The surface of ubiquitin-like protein 3 covered by this antibody Fv consisted mostly of loops, with short stretches of strand and the edge of a helix. It mixed exposed nonpolar side chains with arginines, glutamates and a histidine.

Target sequence: MTTQRDLDMVHLRLILVSGKTQDFTFSPNDSATDIAKHVFDNWPAGWEEEQVSSPSILRLIFQGRFLHGNVTLGALKLPPGRTTVMHLVARETLPEPNSHDEQTLTPPEPRW

Starting Fv: VH: QVQLVQSGAEVKKPGASVKVSCKASGYTFSSDVIHWVRQAPGQGLEWMGWILPNAGVKNYAQKVQGRVTMTADTSTSTAYMDLRSLRSDDTAVYYCAREVYEGVMAVWGQGTTVTVSS VL: DIVMTQTPLSLSVTPGQPASISCKSSQSLDYGGGQILLYWYLQKPGQPPQLLIYEVSNRFSGVPDRFSGSGSGTDFTLKISRVEAEDVGIYYCMQEEHTPPTFGQGTKVEIK

The predicted pose of the binder on its target:
Amino acid sequence: MTTQRDLDMVHLRLILVSGKTQDFTFSPNDSATDIAKHVFDNWPAGWEEEQVSSPSILRLIFQGRFLHGNVTLGALKLPPGRTTVMHLVARETLPEPNSHDEQTLTPPEPRW
Amino acid sequence: QVQLVQSGAEVKKPGASVKVSCKASGYTFSSDVIHWVRQAPGQGLEWMGWILPNAGVKNYAQKVQGRVTMTADTSTSTAYMDLRSLRSDDTAVYYCAREVYEGVMAVWGQGTTVTVSS
Amino acid sequence: DIVMTQTPLSLSVTPGQPASISCKSSQSLDYGGGQILLYWYLQKPGQPPQLLIYEVSNRFSGVPDRFSGSGSGTDFTLKISRVEAEDVGIYYCMQEEHTPPTFGQGTKVEIK
């Protein structure tokens, strides 16, 4: 049953570029990466035109900046029990510079 | 080659407007954030705002809020910064910069000098 | 806004000698259990800024290993183990942990 502790969950309203919205509930321990994966895996009905190819493309914008993948909702110190609005956008990211554990993408050689 | 090429220098009077362009090549323009950063003569760097071209989402520094409009034309791979109601303290070199990885402004335009004088 | 304070504002260094630049933030940049978004840029004379160090301590591609970054919380340092003529310019720290992104005042490095 819903209790006072259930009201401590984080309520997000995610807004797409198209203006479509969907409400979600997350734990304060959920990171921006966890949220993106959850939304990707539970893609809302009516969002078919905005479908992306992987969860890693999805990024959250809050208070005018992108959230890091590792930032948890609890770290943002959001008002409990209130809905927080964030933008959900598609943004390709390049591999981290200087990553030695990942294959480096090499541009094609110029055609001469 | 990833490049950002900016429009040429401008001389303006107080109260006028300036529109600086930033043309991108060598990458997918629409999916990366473009920042605008300015530098007054002999001074440090000041962030002005950013735009995500494909989403049209933007954020402006509070100091220029209400006077600045950042736009992008994905068909020409060009970002624009329009600063209105110019004042002498808007005299600066204006840079566009591509954010390639969280906070990593790795590619910068050559800068556009805007001089505001009476 | 987060104020980034650099010291010193100017350095005059004999070639081959070390240099050290301090950057202090007005609030801790260590929020939310991820990488600290603290960056170092070099602006050589007549050029736009160029990235040296991302996320406190990672050298960007092509940056010589004589450059190193360190720090946590509010205190960050850029070190150049042996200053060369090509290192002349103005060094800026920048944070993007909090909106708006802010830069330090810059540290001018010159050769004696």

All structures and effects on binding described here were inferred by computation, not observed in experiments. Numbering runs sequentially along each chain rather than by an antibody scheme. Antibody residues are marked heavy or light, and unmarked residues belong to the target. Each mutant was made from the best design so far, called the parent, and compared with it.

The first change, heavy E99T, replaced a CDR-H3 glutamate that lay against Arg91 and held it through a salt bridge and a backbone hydrogen bond. The mutant ranked lower and could not be placed reliably on the target. Threonine, short and neutral, probably could not stand in for the charge pair.

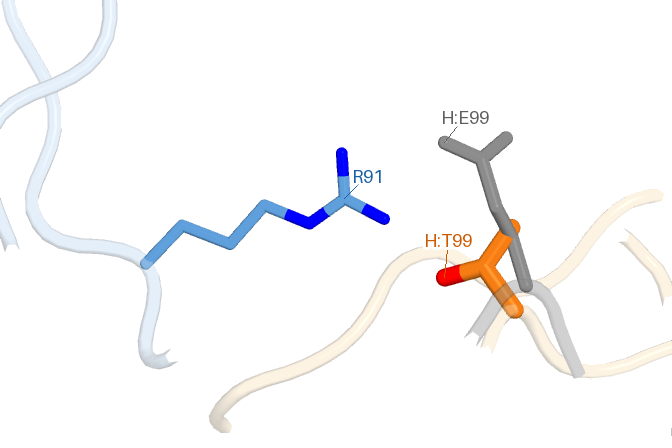
Heavy E99T is overlaid on the parent's pose near Arg91, with the old side chain gray, the new one orange and target residues blue. Only one of the repeated predictions is pictured each time, with dashes for its possible hydrogen bonds; the description keeps to bonds found in a majority of the models.

Light Y31D altered a CDR-L1 tyrosine that had no consistent target contact. This change was expected to enhance affinity and was carried forward. The aspartate only grazed Ala75 and Lys77, while heavy Leu52 gained contact with Arg91. A small acid may have suited the nearby positive charge, though such faint contacts explain little.

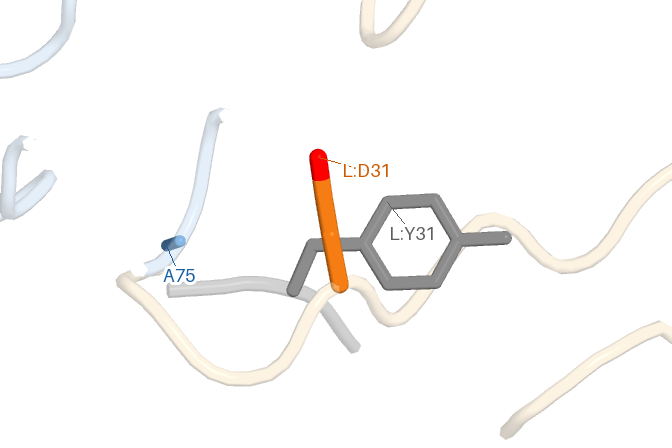
Light Y31D is shown with Ala75.

Light Y54F removed the hydroxyl from a framework tyrosine that rested on Glu96 and Pro97 and hydrogen-bonded to Glu96 and the Pro97 backbone. The modelled interface deteriorated sharply, leaving no dependable pose. Because phenylalanine keeps the ring, the loss pointed to the hydroxyl's hydrogen bonding.

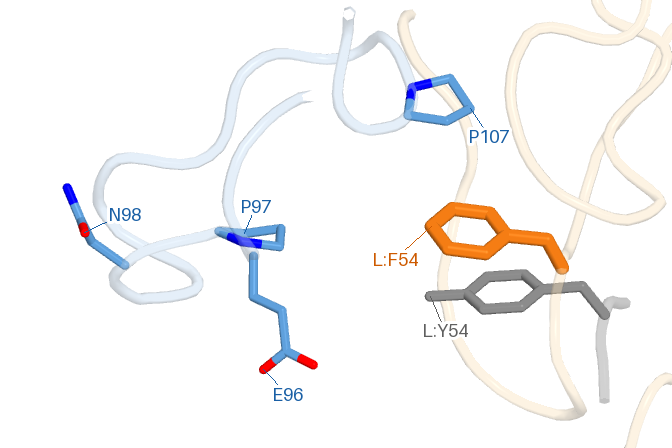
Light Y54F appears beside Glu96, Pro97, Asn98 and Pro107.

Heavy L52F + light P101F changed a CDR-H2 leucine touching Arg91 and a CDR-L3 proline with no stable target partner. The mutant ranked far higher and became the parent. Heavy Phe52 lay against Phe66, Ala90 and Arg91, light Phe101 met Arg65, and light Asp31 gained a salt bridge to Arg65. Aromatic rings offer broad faces for arginines to rest on, which may explain the gain, but neither change was tested alone.

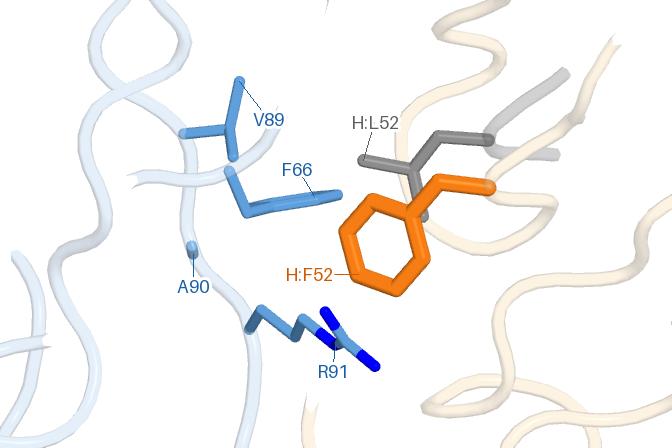
Heavy L52F is shown among Phe66, Val89, Ala90 and Arg91.

In heavy Y27K, a CDR-H1 tyrosine touching Pro107 became lysine. The rank hardly moved, and the parent was kept. The lysine found no lasting partner, while the light framework picked up contacts with Arg111 and Trp112. The Pro107 contact appeared dispensable.

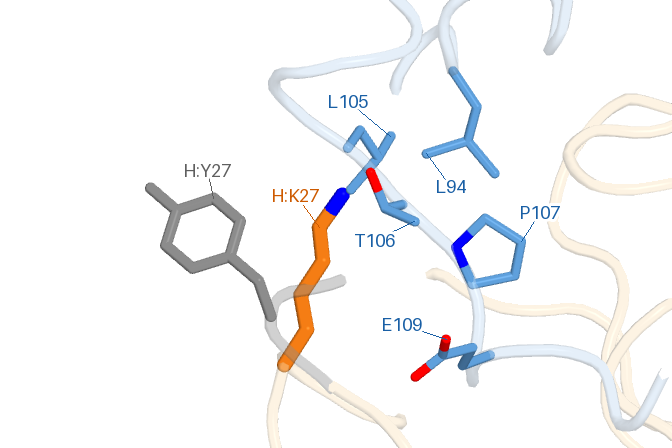
Heavy Y27K is drawn with Leu105, Thr106 and Pro107.

Heavy Y101Q exchanged a CDR-H3 tyrosine lying along Pro95, Glu96 and Pro97. It was expected to reduce affinity. Glutamine retained only the Pro97 contact, and light Tyr54 lost its packing against Glu96. A flexible polar side chain probably covered this proline-rich stretch less well.

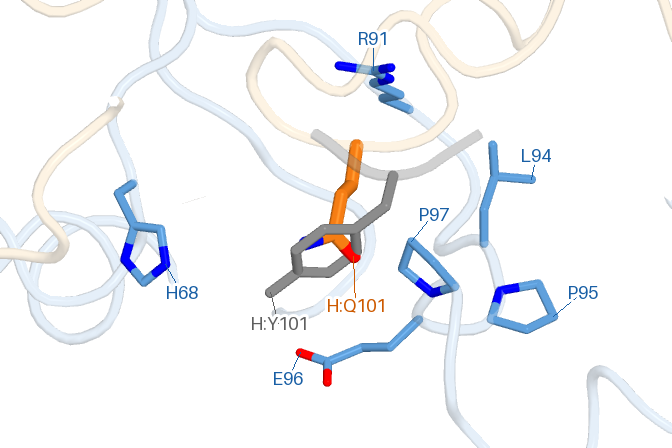
Heavy Y101Q appears with Pro95, Glu96 and Pro97.

Light Q35N shortened a CDR-L1 glutamine that leaned on His68. The modelled interface was about as good as before, and the change was left behind. Asparagine kept that contact and hydrogen-bonded to Asn70, but light Asp31 lost its salt bridge to Arg65, so gains and losses may have cancelled.

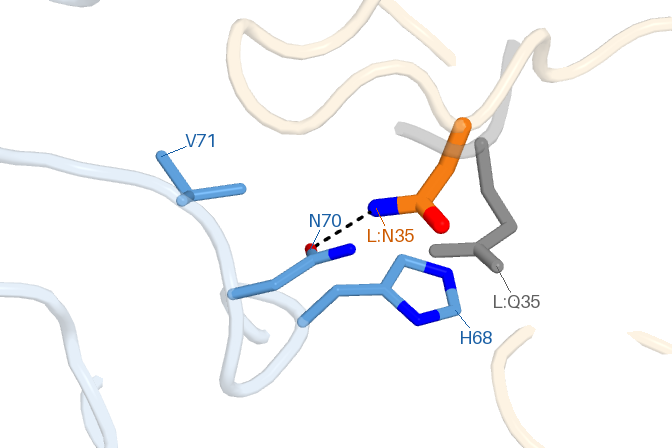
Light Q35N is shown beside His68, Asn70 and Val71.

Light E97T replaced a CDR-L3 glutamate that engaged Arg65 through a salt bridge and a backbone hydrogen bond. The modelled interface improved, making this mutant the parent. Threonine preserved the backbone bond, and light Asp31 traded its own salt bridge for a backbone hydrogen bond to Arg65. This arginine seemed to be served well by main-chain bonding, without needing a charge partner.

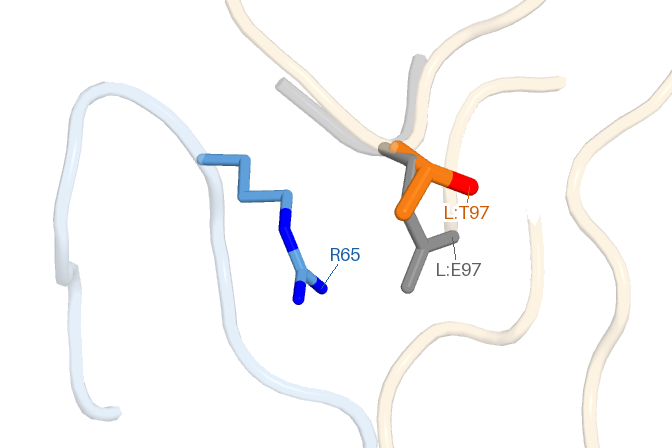
Light E97T is drawn with Arg65.

Heavy S31H + heavy V33W enlarged two CDR-H1 residues, a serine whose backbone bonded to Arg91 and a valine touching Phe66. The pair ranked far lower, and no trustworthy pose emerged. Crowding was a plausible cause, although it could not be assigned to either change.

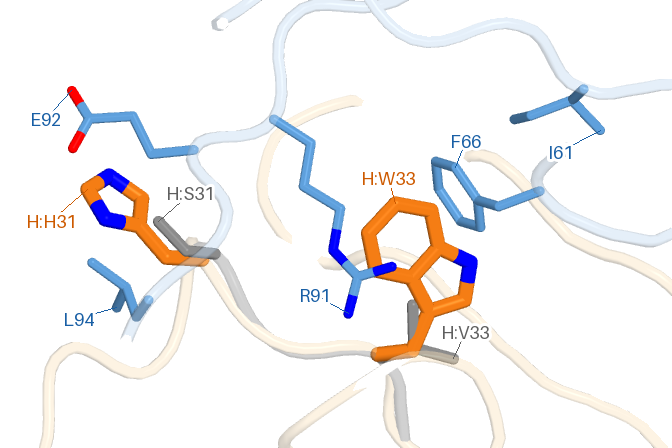
Heavy S31H + heavy V33W is overlaid on the parent's pose near Ile61, Phe66 and Arg91.

Heavy F52L + light Q35V restored leucine where phenylalanine touched Phe66, Val89, Ala90 and Arg91, and replaced a glutamine that now contacted both His68 and Asn70. Predicted affinity was essentially unchanged, so the parent stayed. Leucine reached only Arg91, and valine only His68. Unless the valine offset a loss, this suggested that light Phe101 had supplied much of the earlier gain from the two phenylalanines.

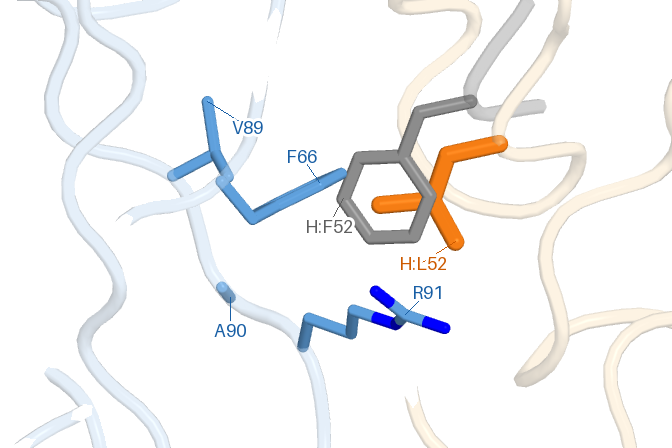
Heavy F52L appears among Phe66, Val89, Ala90 and Arg91.

Light L37D put an acid in place of a CDR-L1 leucine that just brushed Arg65. The mutant ranked level with the parent and was not adopted. Aspartate formed a salt bridge with Arg65 and a hydrogen bond with His68, but the pose shifted, heavy Glu102 lost its packing on His68, and light Asp31 lost its bond to Arg65. The new interactions apparently just replaced old ones.

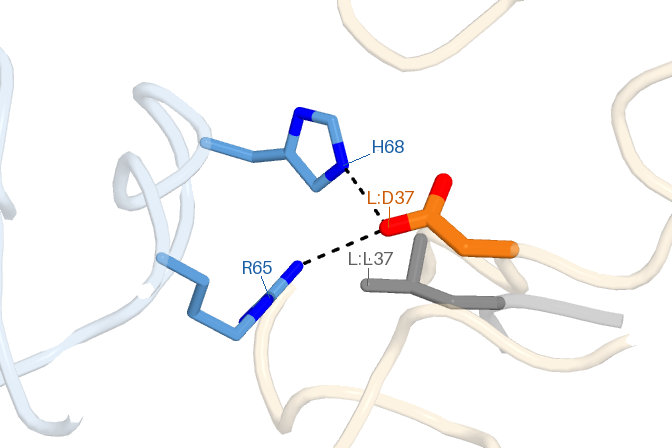
Light L37D is shown with Arg65 and His68.

Heavy A55I enlarged a CDR-H2 alanine at the fringe of Val17 and Val89. The change was expected to reduce affinity greatly. Isoleucine made contact with both valines, while heavy Ser31 lost its backbone bond to Arg91. The branched side chain may have nudged neighbouring loops out of position, though the contacts did not account for so large a drop.

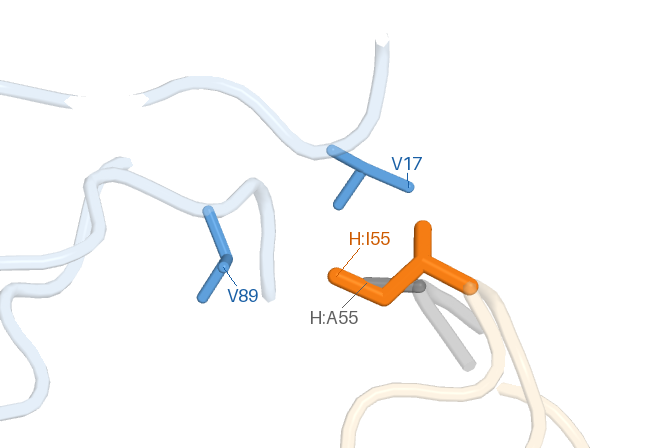
Heavy A55I is drawn beside Val17 and Val89.

Heavy N59Q + heavy E102I changed a CDR-H2 asparagine resting on Gly64 and a CDR-H3 glutamate that paired with Arg59 and touched His68. The modelled interface deteriorated severely, and the antibody's placement became uncertain. Losing the salt bridge was a likely cause, but the longer glutamine could also have contributed.

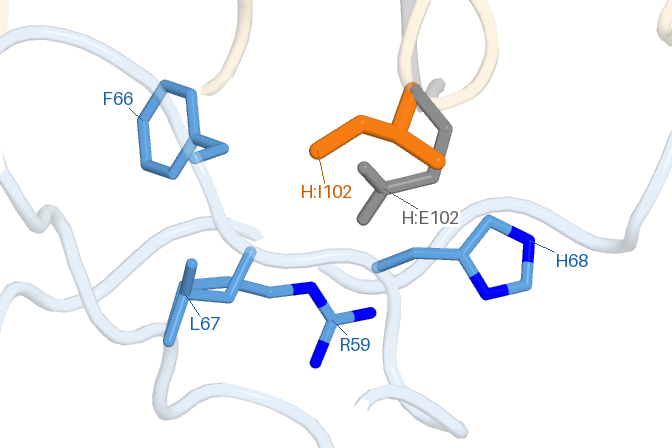
Heavy E102I appears with Arg59, Phe66, Leu67 and His68.

Heavy F52L + light G32F removed the ring contacting Phe66 and Val89 through Arg91, and added one at a CDR-L1 glycine that skimmed Asn70, Val71, Thr72 and Ala75. This mutant ranked lower. Leucine kept only Arg91, and light Phe32 reached Ala75 and Leu76 on the helix, but the backbone bonds from heavy Ser31 and light Asp31 disappeared. Since leucine had been tolerated in another pairing, replacing the flexible glycine was the likelier, though unproven, cause.

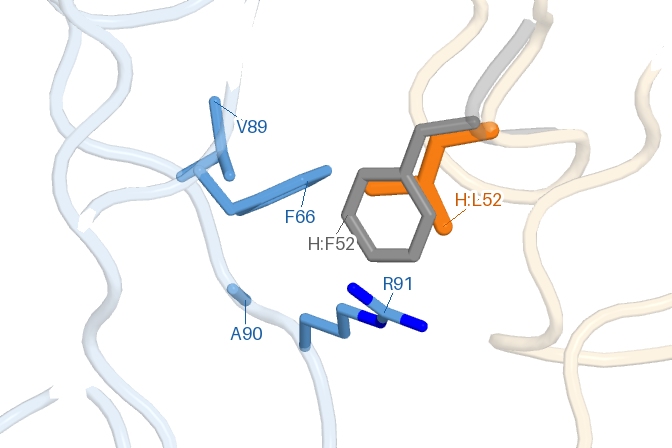
Heavy F52L is shown against Phe66, Val89, Ala90 and Arg91.

Heavy Y101I + heavy V104R altered two CDR-H3 residues, a tyrosine now touching only Glu96 and a valine without a regular target contact. Little difference in affinity was expected, and the parent was retained. Isoleucine maintained the Glu96 contact, while arginine scarcely reached that residue. Nonpolar bulk may have sufficed at heavy position 101 where glutamine had not, although the arginine's share was unknown.

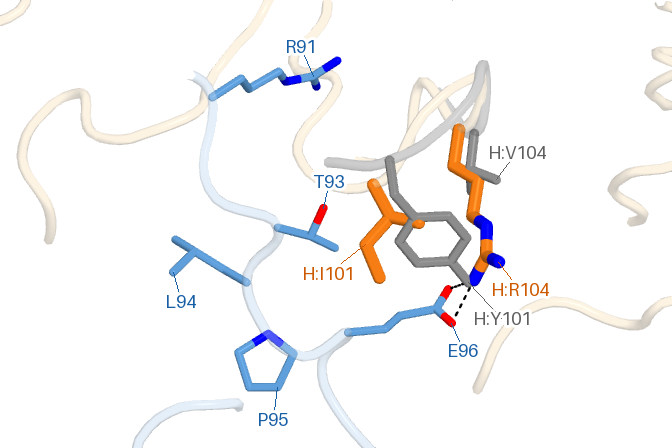
Heavy Y101I + heavy V104R is drawn with Arg91, Leu94, Pro95 and Glu96.

Heavy N59T substituted the asparagine lying against Gly64. It ranked alongside the parent and was not taken up. Threonine made the same contact, suggesting that another compact polar residue could fill this place.

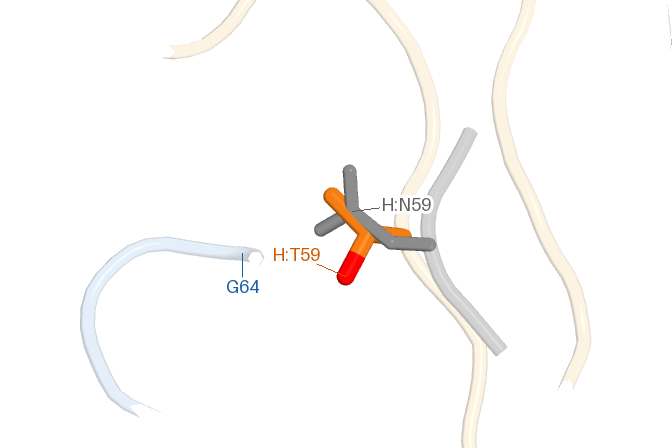
Heavy N59T appears beside Gly64.

The best design overall carried heavy L52F + light Y31D + light E97T + light P101F. It ranked far higher than the start, and its interface was predicted with confidence.

Final Fv: VH: QVQLVQSGAEVKKPGASVKVSCKASGYTFSSDVIHWVRQAPGQGLEWMGWIFPNAGVKNYAQKVQGRVTMTADTSTSTAYMDLRSLRSDDTAVYYCAREVYEGVMAVWGQGTTVTVSS VL: DIVMTQTPLSLSVTPGQPASISCKSSQSLDDGGGQILLYWYLQKPGQPPQLLIYEVSNRFSGVPDRFSGSGSGTDFTLKISRVEAEDVGIYYCMQETHTPFTFGQGTKVEIK

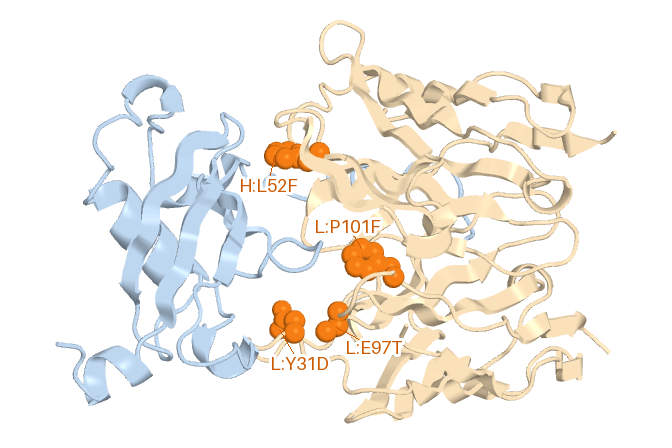
The whole final complex is shown with the target pale blue, the antibody pale orange and the side chains that differ from the start as orange spheres.

Taken together, the predictions favored treating the target's arginines differently. Arg91 and Arg59 were best met by the glutamates at heavy 99 and 102, though the latter was changed only in a pair. Arg65 was best met by phenylalanine at light 101 and by backbone hydrogen bonds from aspartate at light 31 and threonine at light 97. Around Phe66, the favored design used heavy Val33, heavy Trp50 and heavy Phe52 as a nonpolar cover, with leucine tolerated at heavy 52 in one pairing. The predictions also preferred tyrosine with its hydroxyl at light 54 and an aromatic or nonpolar side chain at heavy 101, while leaving some latitude at heavy 27, heavy 59 and light 35.

They argued against removing the two heavy-chain acids and against adding bulk at heavy 55, at heavy 31 and 33 together, and possibly at light 32. On this surface, extra packing or a new salt bridge did not reliably raise predicted affinity when existing contacts were lost along the way.